Side-chain changes in a minibinder against a phage envelope protein

The target, a phage envelope protein: MDNHKISVAKACLEGAECNTMNFPQIVGTLMAEGFEGYIIDFRRGAATYYLPDGDSADLPTHKIDVPVSASFDPAPIQAAIKEAQQLVPGYTYAGFCRKVAAAGCAGYVVSFSGRRALYFGRTAETHVEHFPS

The starting binder, 90 residues long: SLEEEDARLQRELERKAARANAAVRRARRVKARGGSRRERQRALRRLRAAMKRAAKPSQELLSSLWWRGLDISGPIAMKLGFFRAVHDLQ

This is the structural model for those sequences.
């Protein structure tokens, strides 16, 4: 993967972690640069960005300060997603990650081609959020 | 109304974007002159600060448009210009 594409992915990850970019900005920016999607793994503390040809880049994330729960509870996960979408007062990306990890979210897949985000647990249970039509 | 709020955010973003574009032009001049490592680091610091100042109104506007299913390609093109300028100085 060329260094410009890696720099864009780094800027988007930094933007999330520093709360200077929201989800629409990140998705729009990565799509415009030709990415197919990305995956966040909370237990590894890693983000992986994919091109349509299968090429990829791994970036280290900030580690969350709570363990990922073994049980997957979709209700608090859905509530945290709604807060993020509405940008409620006090929202931060780290706060979101902490809430969903405590509810059993081990990570998530964002597919631009599939126009959705898939949140997955340690049990392989999932919750899917579709992009707006 | 959402339309009035979007218009207010658009004006705020345009004001902050004008300063960010100046930082991009300065960064491009430093690169074109073959600026020193210290000059490039200074230009990068200024560029990142300008991007941070523009972040809040851009976040709010893009979120409003996105969740209503409206086109966000224009504001995204501005963001890509900032990312390219940062990359070119590194």
């Amino acid at each position: 993967m060329d260094n410009h594409k890696i720099s864009v992915a780094k800027a988007c990850l930094e933007g999330a972690e520093c709360n200077t970019m929201n989800f629409p900005q990140i998705v729009g920016t990565l799509m415009a640069e030709g990415f197919e999607g990305y995956i966040i793994d909370f237990r590894r503390g890693a983000a992986t960005y994919y091109l349509p040809d299968g090429d990829s880049a791994d970036l280290p994330t900030h580690k969350i300060d709570v363990p990922v729960s073994a049980s997957f509870d979709p209700a608090p996960i859905q509530a945290a997603i709604k807060e993020a979408q509405q940008l409620v007062p006090g929202y931060t990306y780290a706060g979101f990650c902490r809430k969903v990890a405590a509810a059993g979210c081990a990570g998530y897949v964002v597919s631009f081609s599939g126009r959705r985000a898939l949140y997955f647990g340690r049990t392989a249970e999932t919750h899917v959020e579709h992009f707006p039509s | 109304s959402l339309e009035e709020e979007d218009a207010r955010l658009q004006r705020e973003l345009e004001r902050k974007a004008a300063r960010a574009n100046a930082a991009v032009r300065r960064a491009r001049r430093v690169k074109a002159r073959g600026g020193s490592r210290r000059e490039r680091q200074r230009a990068l610091r200024r560029l990142r600060a300008a991007m941070k100042r523009a972040a809040k109104p851009s976040q709010e506007l893009l979120s409003s448009l996105w969740w209503r299913g409206l086109d966000i390609s224009g504001p995204i093109a501005m963001k890509l210009g900032f990312f390219r300028a940062v990359h070119d100085l590194q």

The site centres on target residues Asn19 to Glu33, a loop running into a helix. The target's Gln85, Leu87, Phe131 and Pro132 lie on one flank, and its N-terminal helix on the other. The binder meets this surface with its second and third helices.

All structures and changes in binding here come from computation, not measurement. Each mutant is built on and compared with the template, meaning the best design so far. Mutations always refer to the binder.

1. Can p.Ile72Phe + p.Arg84Asn be regarded as beneficial for engaging the target? Prediction: No, it is highly detrimental. In the template, loop residue Ile72 only grazes target Pro24, while Arg84 in helix 3 rests against target His4. The mutant enlarges the first side chain and shortens and neutralises the second. It cannot be placed reliably on the target, and either mutation could be responsible.

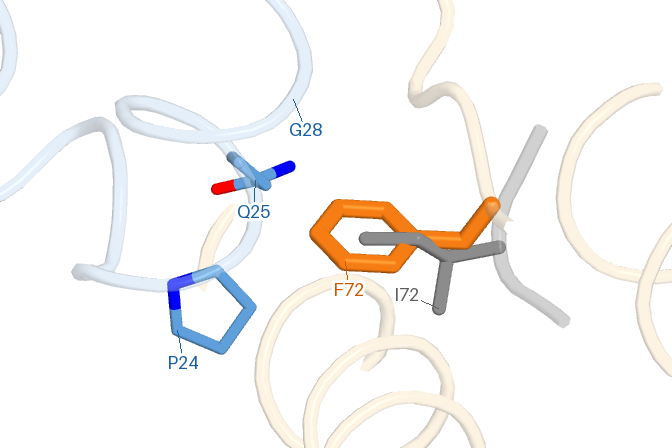
The p.Ile72Phe mutation, with the old side chain in gray, the new one in orange, and target Pro24, Gln25 and Gly28 in blue. Only one of the repeated predictions is pictured each time, with dashes for its possible hydrogen bonds; a bond that most other predictions lack is treated as absent in the text.

2. Is the p.Gln59Trp + p.Gln90His mutant a poorer binder than the template? Prediction: Yes, a far poorer one. Binder Gln59 in helix 2 hydrogen-bonds to the backbone of target Asn19 and lies against Thr20, Met21 and Gln25. Binder Gln90 has no lasting contact. No convincing complex emerges, perhaps because tryptophan is too bulky for the target loop, though that mutation is not tested alone.

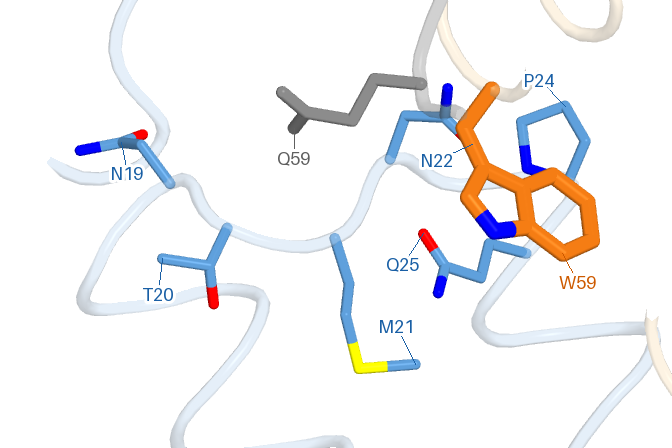
Binder p.Gln59Trp beside target Asn19, Thr20, Met21 and Gln25.

3. What happens to binding with p.Gln59Met + p.Phe83Gln? Prediction: It likely goes down. Binder Phe83 in helix 3 covers a largely nonpolar patch formed by target Val8, Ala11, Met21 and Thr29. Polar glutamine probably suits it poorly, and methionine at 59 cannot keep the side-chain hydrogen bond to target Asn19. The mutant's position is uncertain, and the two effects cannot be separated.

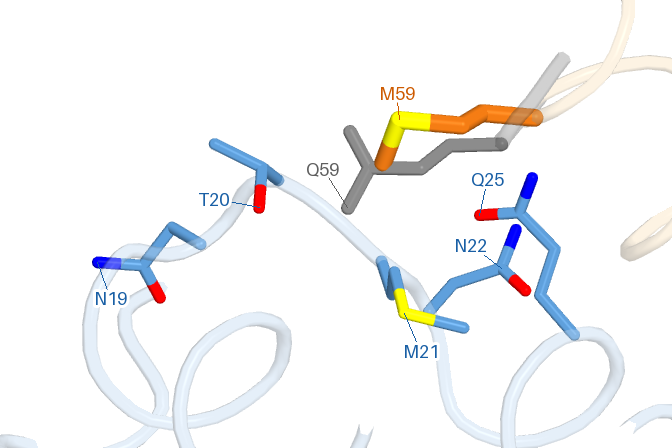
The p.Gln59Met mutation with target residues Asn19 to Asn22 and Gln25.

4. How does p.Gln59Ile + p.Ser63Asn affect complex formation? Prediction: It is strongly favoured, and this mutant becomes the template. Binder Ile59 gives up the bond to target Asn19 but nestles against Thr20, Met21, Asn22 and Leu87, keeping a backbone hydrogen bond to Asn22. Where binder Ser63 only skims the surface, the longer Asn63 hydrogen-bonds to the backbone of target Gln85 and touches Leu87. Either mutation or both may drive the gain, which comes despite binder Phe83 losing contact with target Val8.

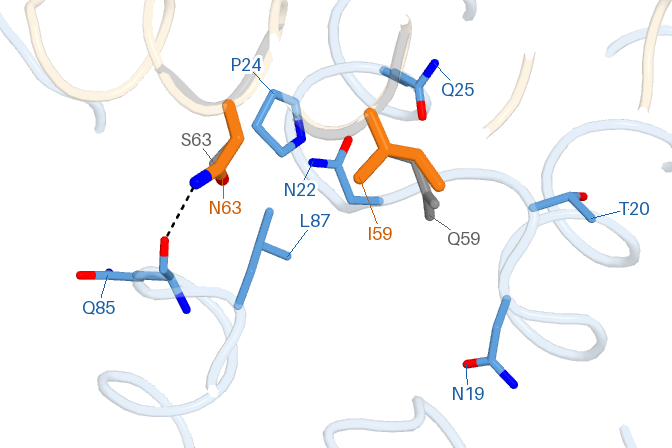
Binder p.Gln59Ile + p.Ser63Asn among target Thr20, Asn22, Gln85 and Leu87.

5. Tighter or looser binding after p.Leu80Tyr + p.Phe83Trp? Prediction: Much looser. The template's Leu80 sits against target Val8 and Ala32, and its Phe83 against target Ala11, Met21 and Thr29. Both replacements are larger, and no dependable bound arrangement is found. Together they may overfill the space between helix 3 and the target helices.

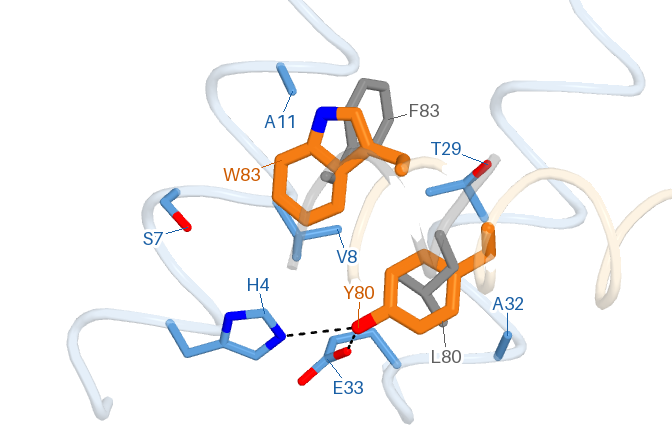
Binder p.Leu80Tyr + p.Phe83Trp facing target Val8, Ala11, Thr29 and Ala32.

6. Does p.Ser58Asn + p.Leu62Gln benefit engagement of the target? Prediction: No, it is very detrimental. Both binder positions meet target Gln25, Ser58 through a hydrogen bond and Leu62 through packing. Two new amides might crowd that glutamine or pair badly with it, but there is no trustworthy model of the complex to check this against.

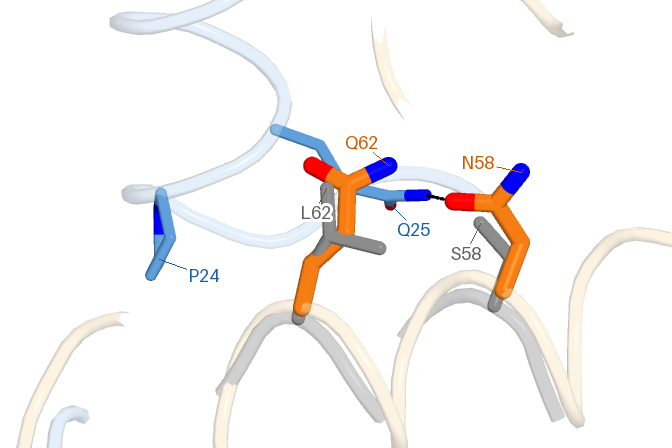
Binder p.Ser58Asn + p.Leu62Gln near target Pro24 and Gln25.

7. Is p.Leu62Lys a poorer binder than the template? Prediction: Yes, much poorer. This single mutation replaces the leucine lying against target Gln25 with a long, positively charged side chain, and the binder no longer settles into a clear position. A plausible reason is the cost of partly burying a charge beside a neutral partner.

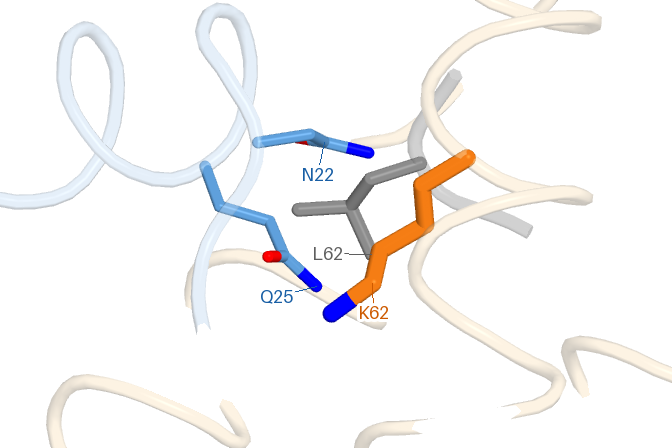
The p.Leu62Lys mutation next to target Asn22 and Gln25.

8. What happens to binding in the p.Asn63Trp + p.Arg84Val mutant? Prediction: It likely drops sharply. Tryptophan is probably too large to reproduce the bond from binder Asn63 to the target Gln85 backbone. In this template, binder Arg84 hydrogen-bonds to target His4 and forms a salt bridge with Glu33, and valine's side chain can do neither. With no reliable complex, the blame stays unassigned.

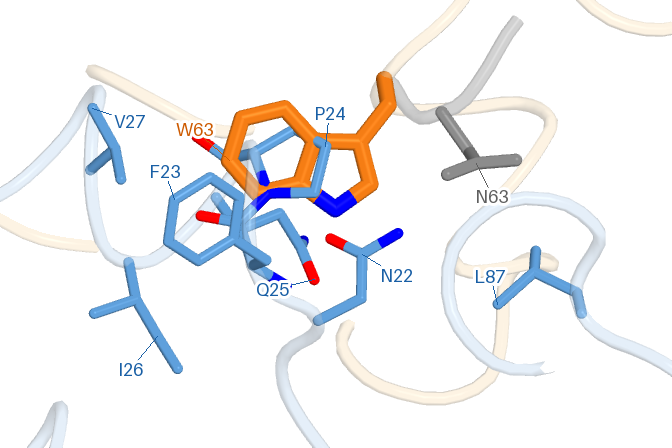
Binder p.Asn63Trp laid onto the template's pose, near target Asn22, Phe23, Pro24 and Leu87.

9. What does p.Trp67Ile + p.Arg84Lys do to complex formation? Prediction: It is strongly disfavoured. Binder Trp67 in helix 2 spans target Phe23, Gln85 and Pro132, a reach that isoleucine lacks. Lysine keeps the charge at 84, though not necessarily the contacts with target His4 and Glu33. The mutant has no well-defined docking, and losing the aromatic ring is one possible cause.

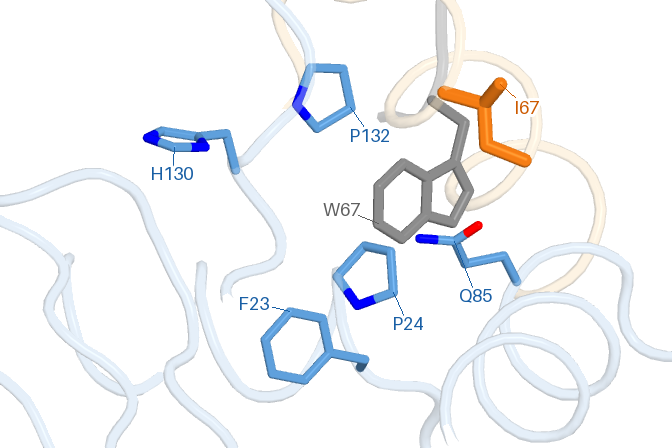
The p.Trp67Ile mutation amid target Phe23, Pro24, Gln85 and Pro132.

10. Tighter or looser after p.Trp66Val? Prediction: Far looser. Binder Trp66 in helix 2 lies in a hydrophobic cluster of target Pro24, Val27, Phe131 and Pro132. Valine is also nonpolar, yet gives no credible complex. This suggests that the position needs the broad surface of the indole ring as well as its hydrophobicity.

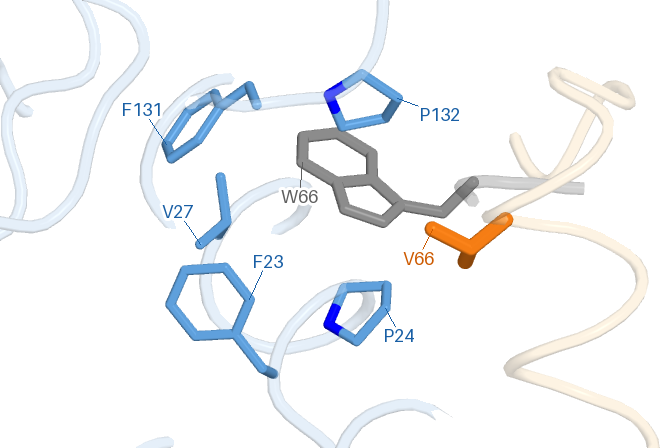
Binder p.Trp66Val overlaid on the template's pose, with target Pro24, Val27, Phe131 and Pro132.

11. Can p.Trp67Tyr be regarded as beneficial for engaging the target? Prediction: Yes, it is beneficial, and it becomes the template. Binder Tyr67 keeps the contact with target Gln85 and trades Phe23 and Pro132 for Pro24. One helical turn away, binder Asn63 gains a hydrogen bond to target Asn22. The smaller ring may let helix 2 seat better while still offering an aromatic face to proline.

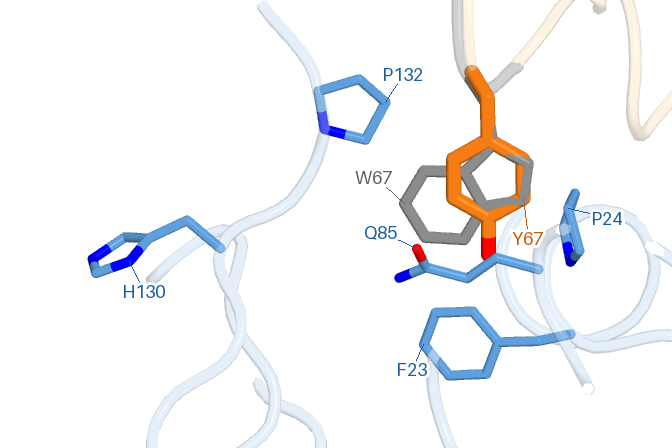
The p.Trp67Tyr mutation beside target Phe23, Pro24, Gln85 and Pro132.

12. Is p.Asn63Met + p.Leu80Arg a poorer binder than the template? Prediction: Yes, poorer by a wide margin. Methionine cannot make the hydrogen bonds that binder Asn63 now forms with target Asn22 and Gln85. Arginine at 80 brings a charge to nonpolar target Val8 and Ala32. Either mismatch could explain why no clear binding mode appears.

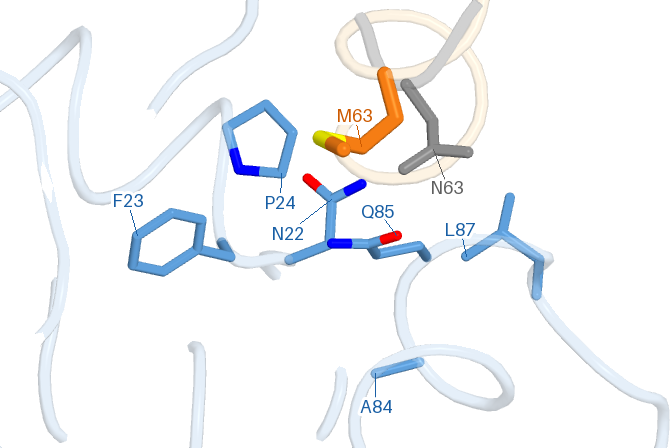
Binder p.Asn63Met placed on the template's pose, near target Asn22, Gln85 and Leu87.

13. What happens to binding with p.His87Ser? Prediction: It likely stays put, and the template is kept. Binder His87, near the end of helix 3, touches target Asn3, His4 and Ser7 and hydrogen-bonds to Ser7. Serine loses those contacts but hydrogen-bonds to target His4. The new bond may compensate, or this edge of the interface may contribute little.

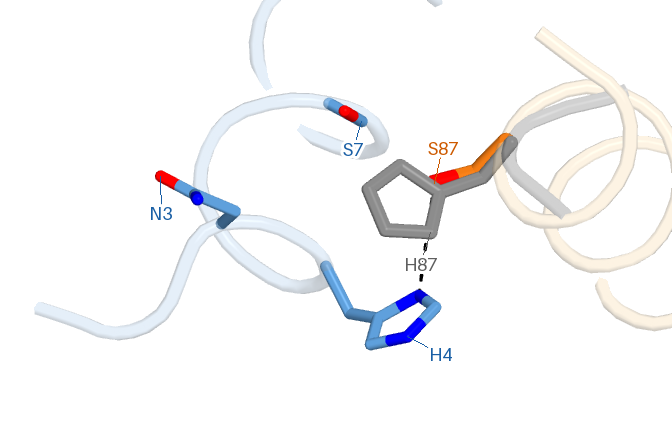
The p.His87Ser mutation opposite target Asn3, His4 and Ser7.

14. How does p.Tyr67Phe + p.Ile72Tyr affect complex formation? Prediction: It is strongly disfavoured. Without its hydroxyl, the ring at binder position 67 still meets target Gln85 but exchanges Pro24 for Pro132. Binder Ile72 brushes target Pro24 and Gly28, whereas tyrosine there brushes only Gly28. Both positions thus lose touch with target Pro24, although such modest shifts do not clearly explain so large a drop.

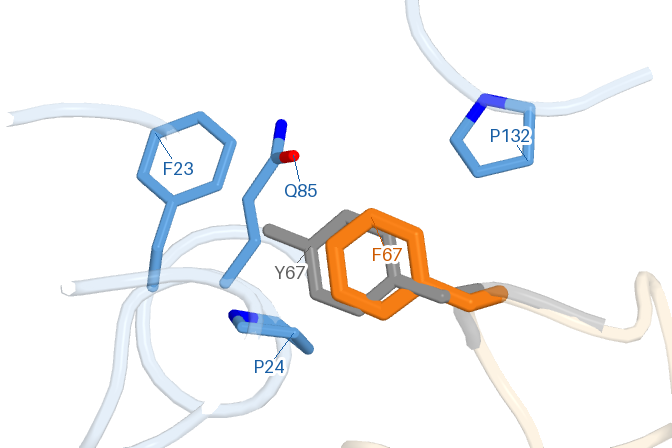
Binder p.Tyr67Phe with target Phe23, Pro24, Gln85 and Pro132.

15. Tighter or looser binding after p.Asn63Tyr? Prediction: Much looser. The compact amide of binder Asn63 links target Asn22 to the Gln85 backbone while resting on Leu87. With tyrosine as the only change, the binder cannot be docked with any certainty. Its hydroxyl can hydrogen-bond, but the ring probably does not fit and would hold that group too far out.

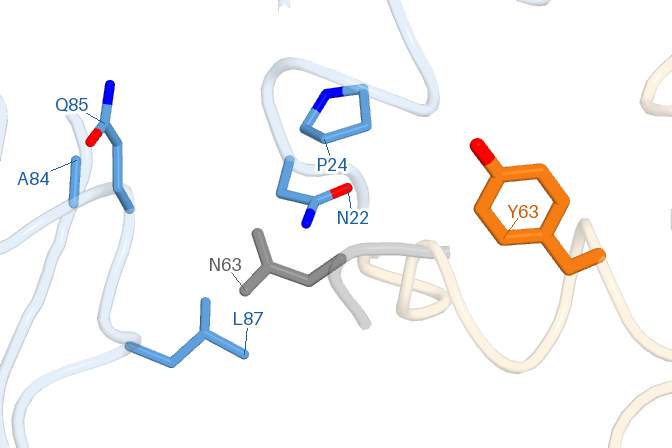
Binder p.Asn63Tyr superimposed on the template's pose, with target Asn22, Gln85 and Leu87.

16. Is p.Leu62Ser + p.Arg84Thr beneficial for engagement of the target? Prediction: Yes, and this mutant becomes the template. Binder Ser62 still touches target Gln25, while binder Thr84 hydrogen-bonds to target His4 and gives up the Glu33 salt bridge. Elsewhere, binder Ser58 gains a backbone hydrogen bond to target Gln25, binder Ile72 settles against target Pro24, and binder Ile59 loses its backbone bond to target Asn22. Shorter side chains may allow a better overall fit, but neither mutation can be credited alone.

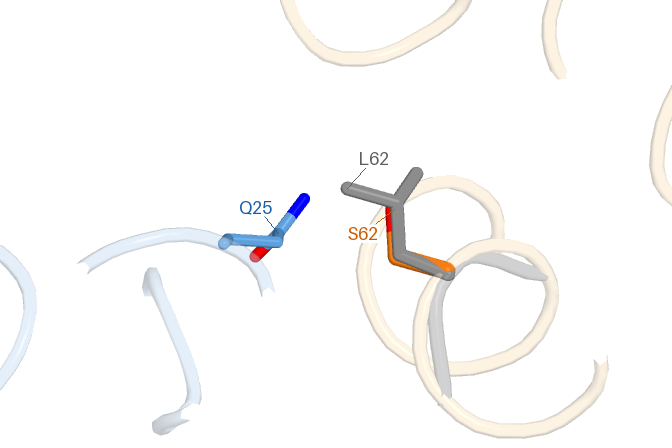
The p.Leu62Ser mutation alongside target Gln25.

17. Is p.Trp66Gly a poorer binder than the template? Prediction: Yes, a far poorer one. Glycine removes the entire side chain that covers target Pro24, Val27, Phe131 and Pro132, and it may also destabilise helix 2. As with valine, no convincing complex forms, which again points to a need for the large ring.

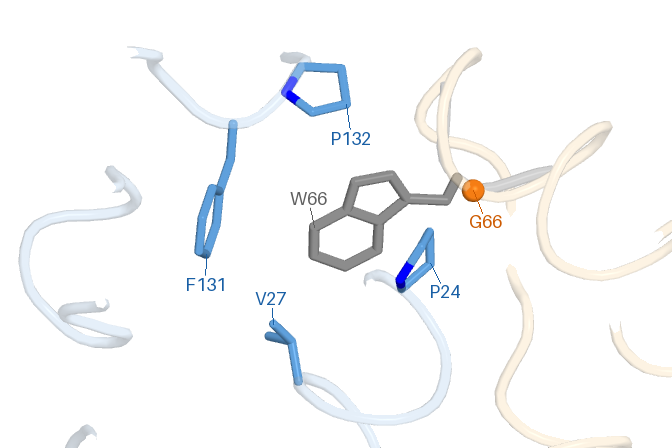
Binder p.Trp66Gly facing target Pro24, Val27, Phe131 and Pro132.

The best design overall is mutant 16, which carries p.Gln59Ile + p.Leu62Ser + p.Ser63Asn + p.Trp67Tyr + p.Arg84Thr. It is predicted to bind far better than the starting design, and its interface is modelled with confidence.

Its sequence: SLEEEDARLQRELERKAARANAAVRRARRVKARGGSRRERQRALRRLRAAMKRAAKPSIELSNSLWYRGLDISGPIAMKLGFFTAVHDLQ

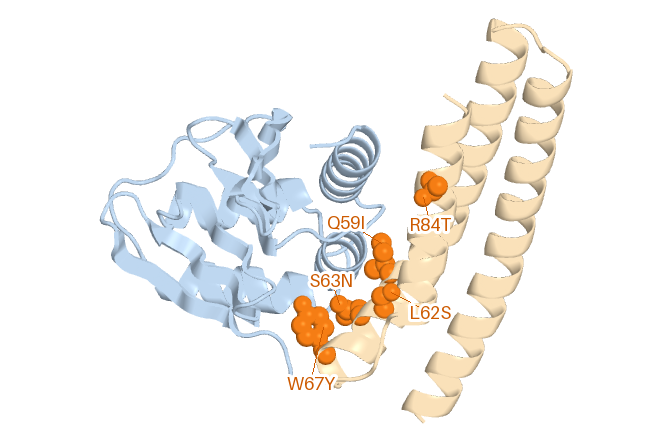
The whole final complex, with the target in pale blue, the binder in pale orange and the side chains that differ from the start as orange spheres.

So what does this target want from a binder? On helix 2, the predictions favour tryptophan at 66 over the target's hydrophobic cluster, asparagine at 63 bonding to target Asn22 and Gln85, and tyrosine at 67 against target Pro24. Single mutations support all three. Paired mutations also favour a compact, branched isoleucine at 59 against the target loop, and small serines at 58 and 62 around target Gln25.

On helix 3, the predictions favour keeping Leu80 and Phe83 on the nonpolar patch and placing threonine at 84 near target His4, again on evidence from pairs. The salt bridge to target Glu33 appears dispensable, and binder position 87 accepts histidine or serine.

The clearest things to avoid in the binder are a small residue at 66, a bulky one at 63 and lysine at 62. Aromatic rings at 59 or 72, and extra bulk or polarity at 80 and 83, also look unfavourable in the predictions, though none is tested alone.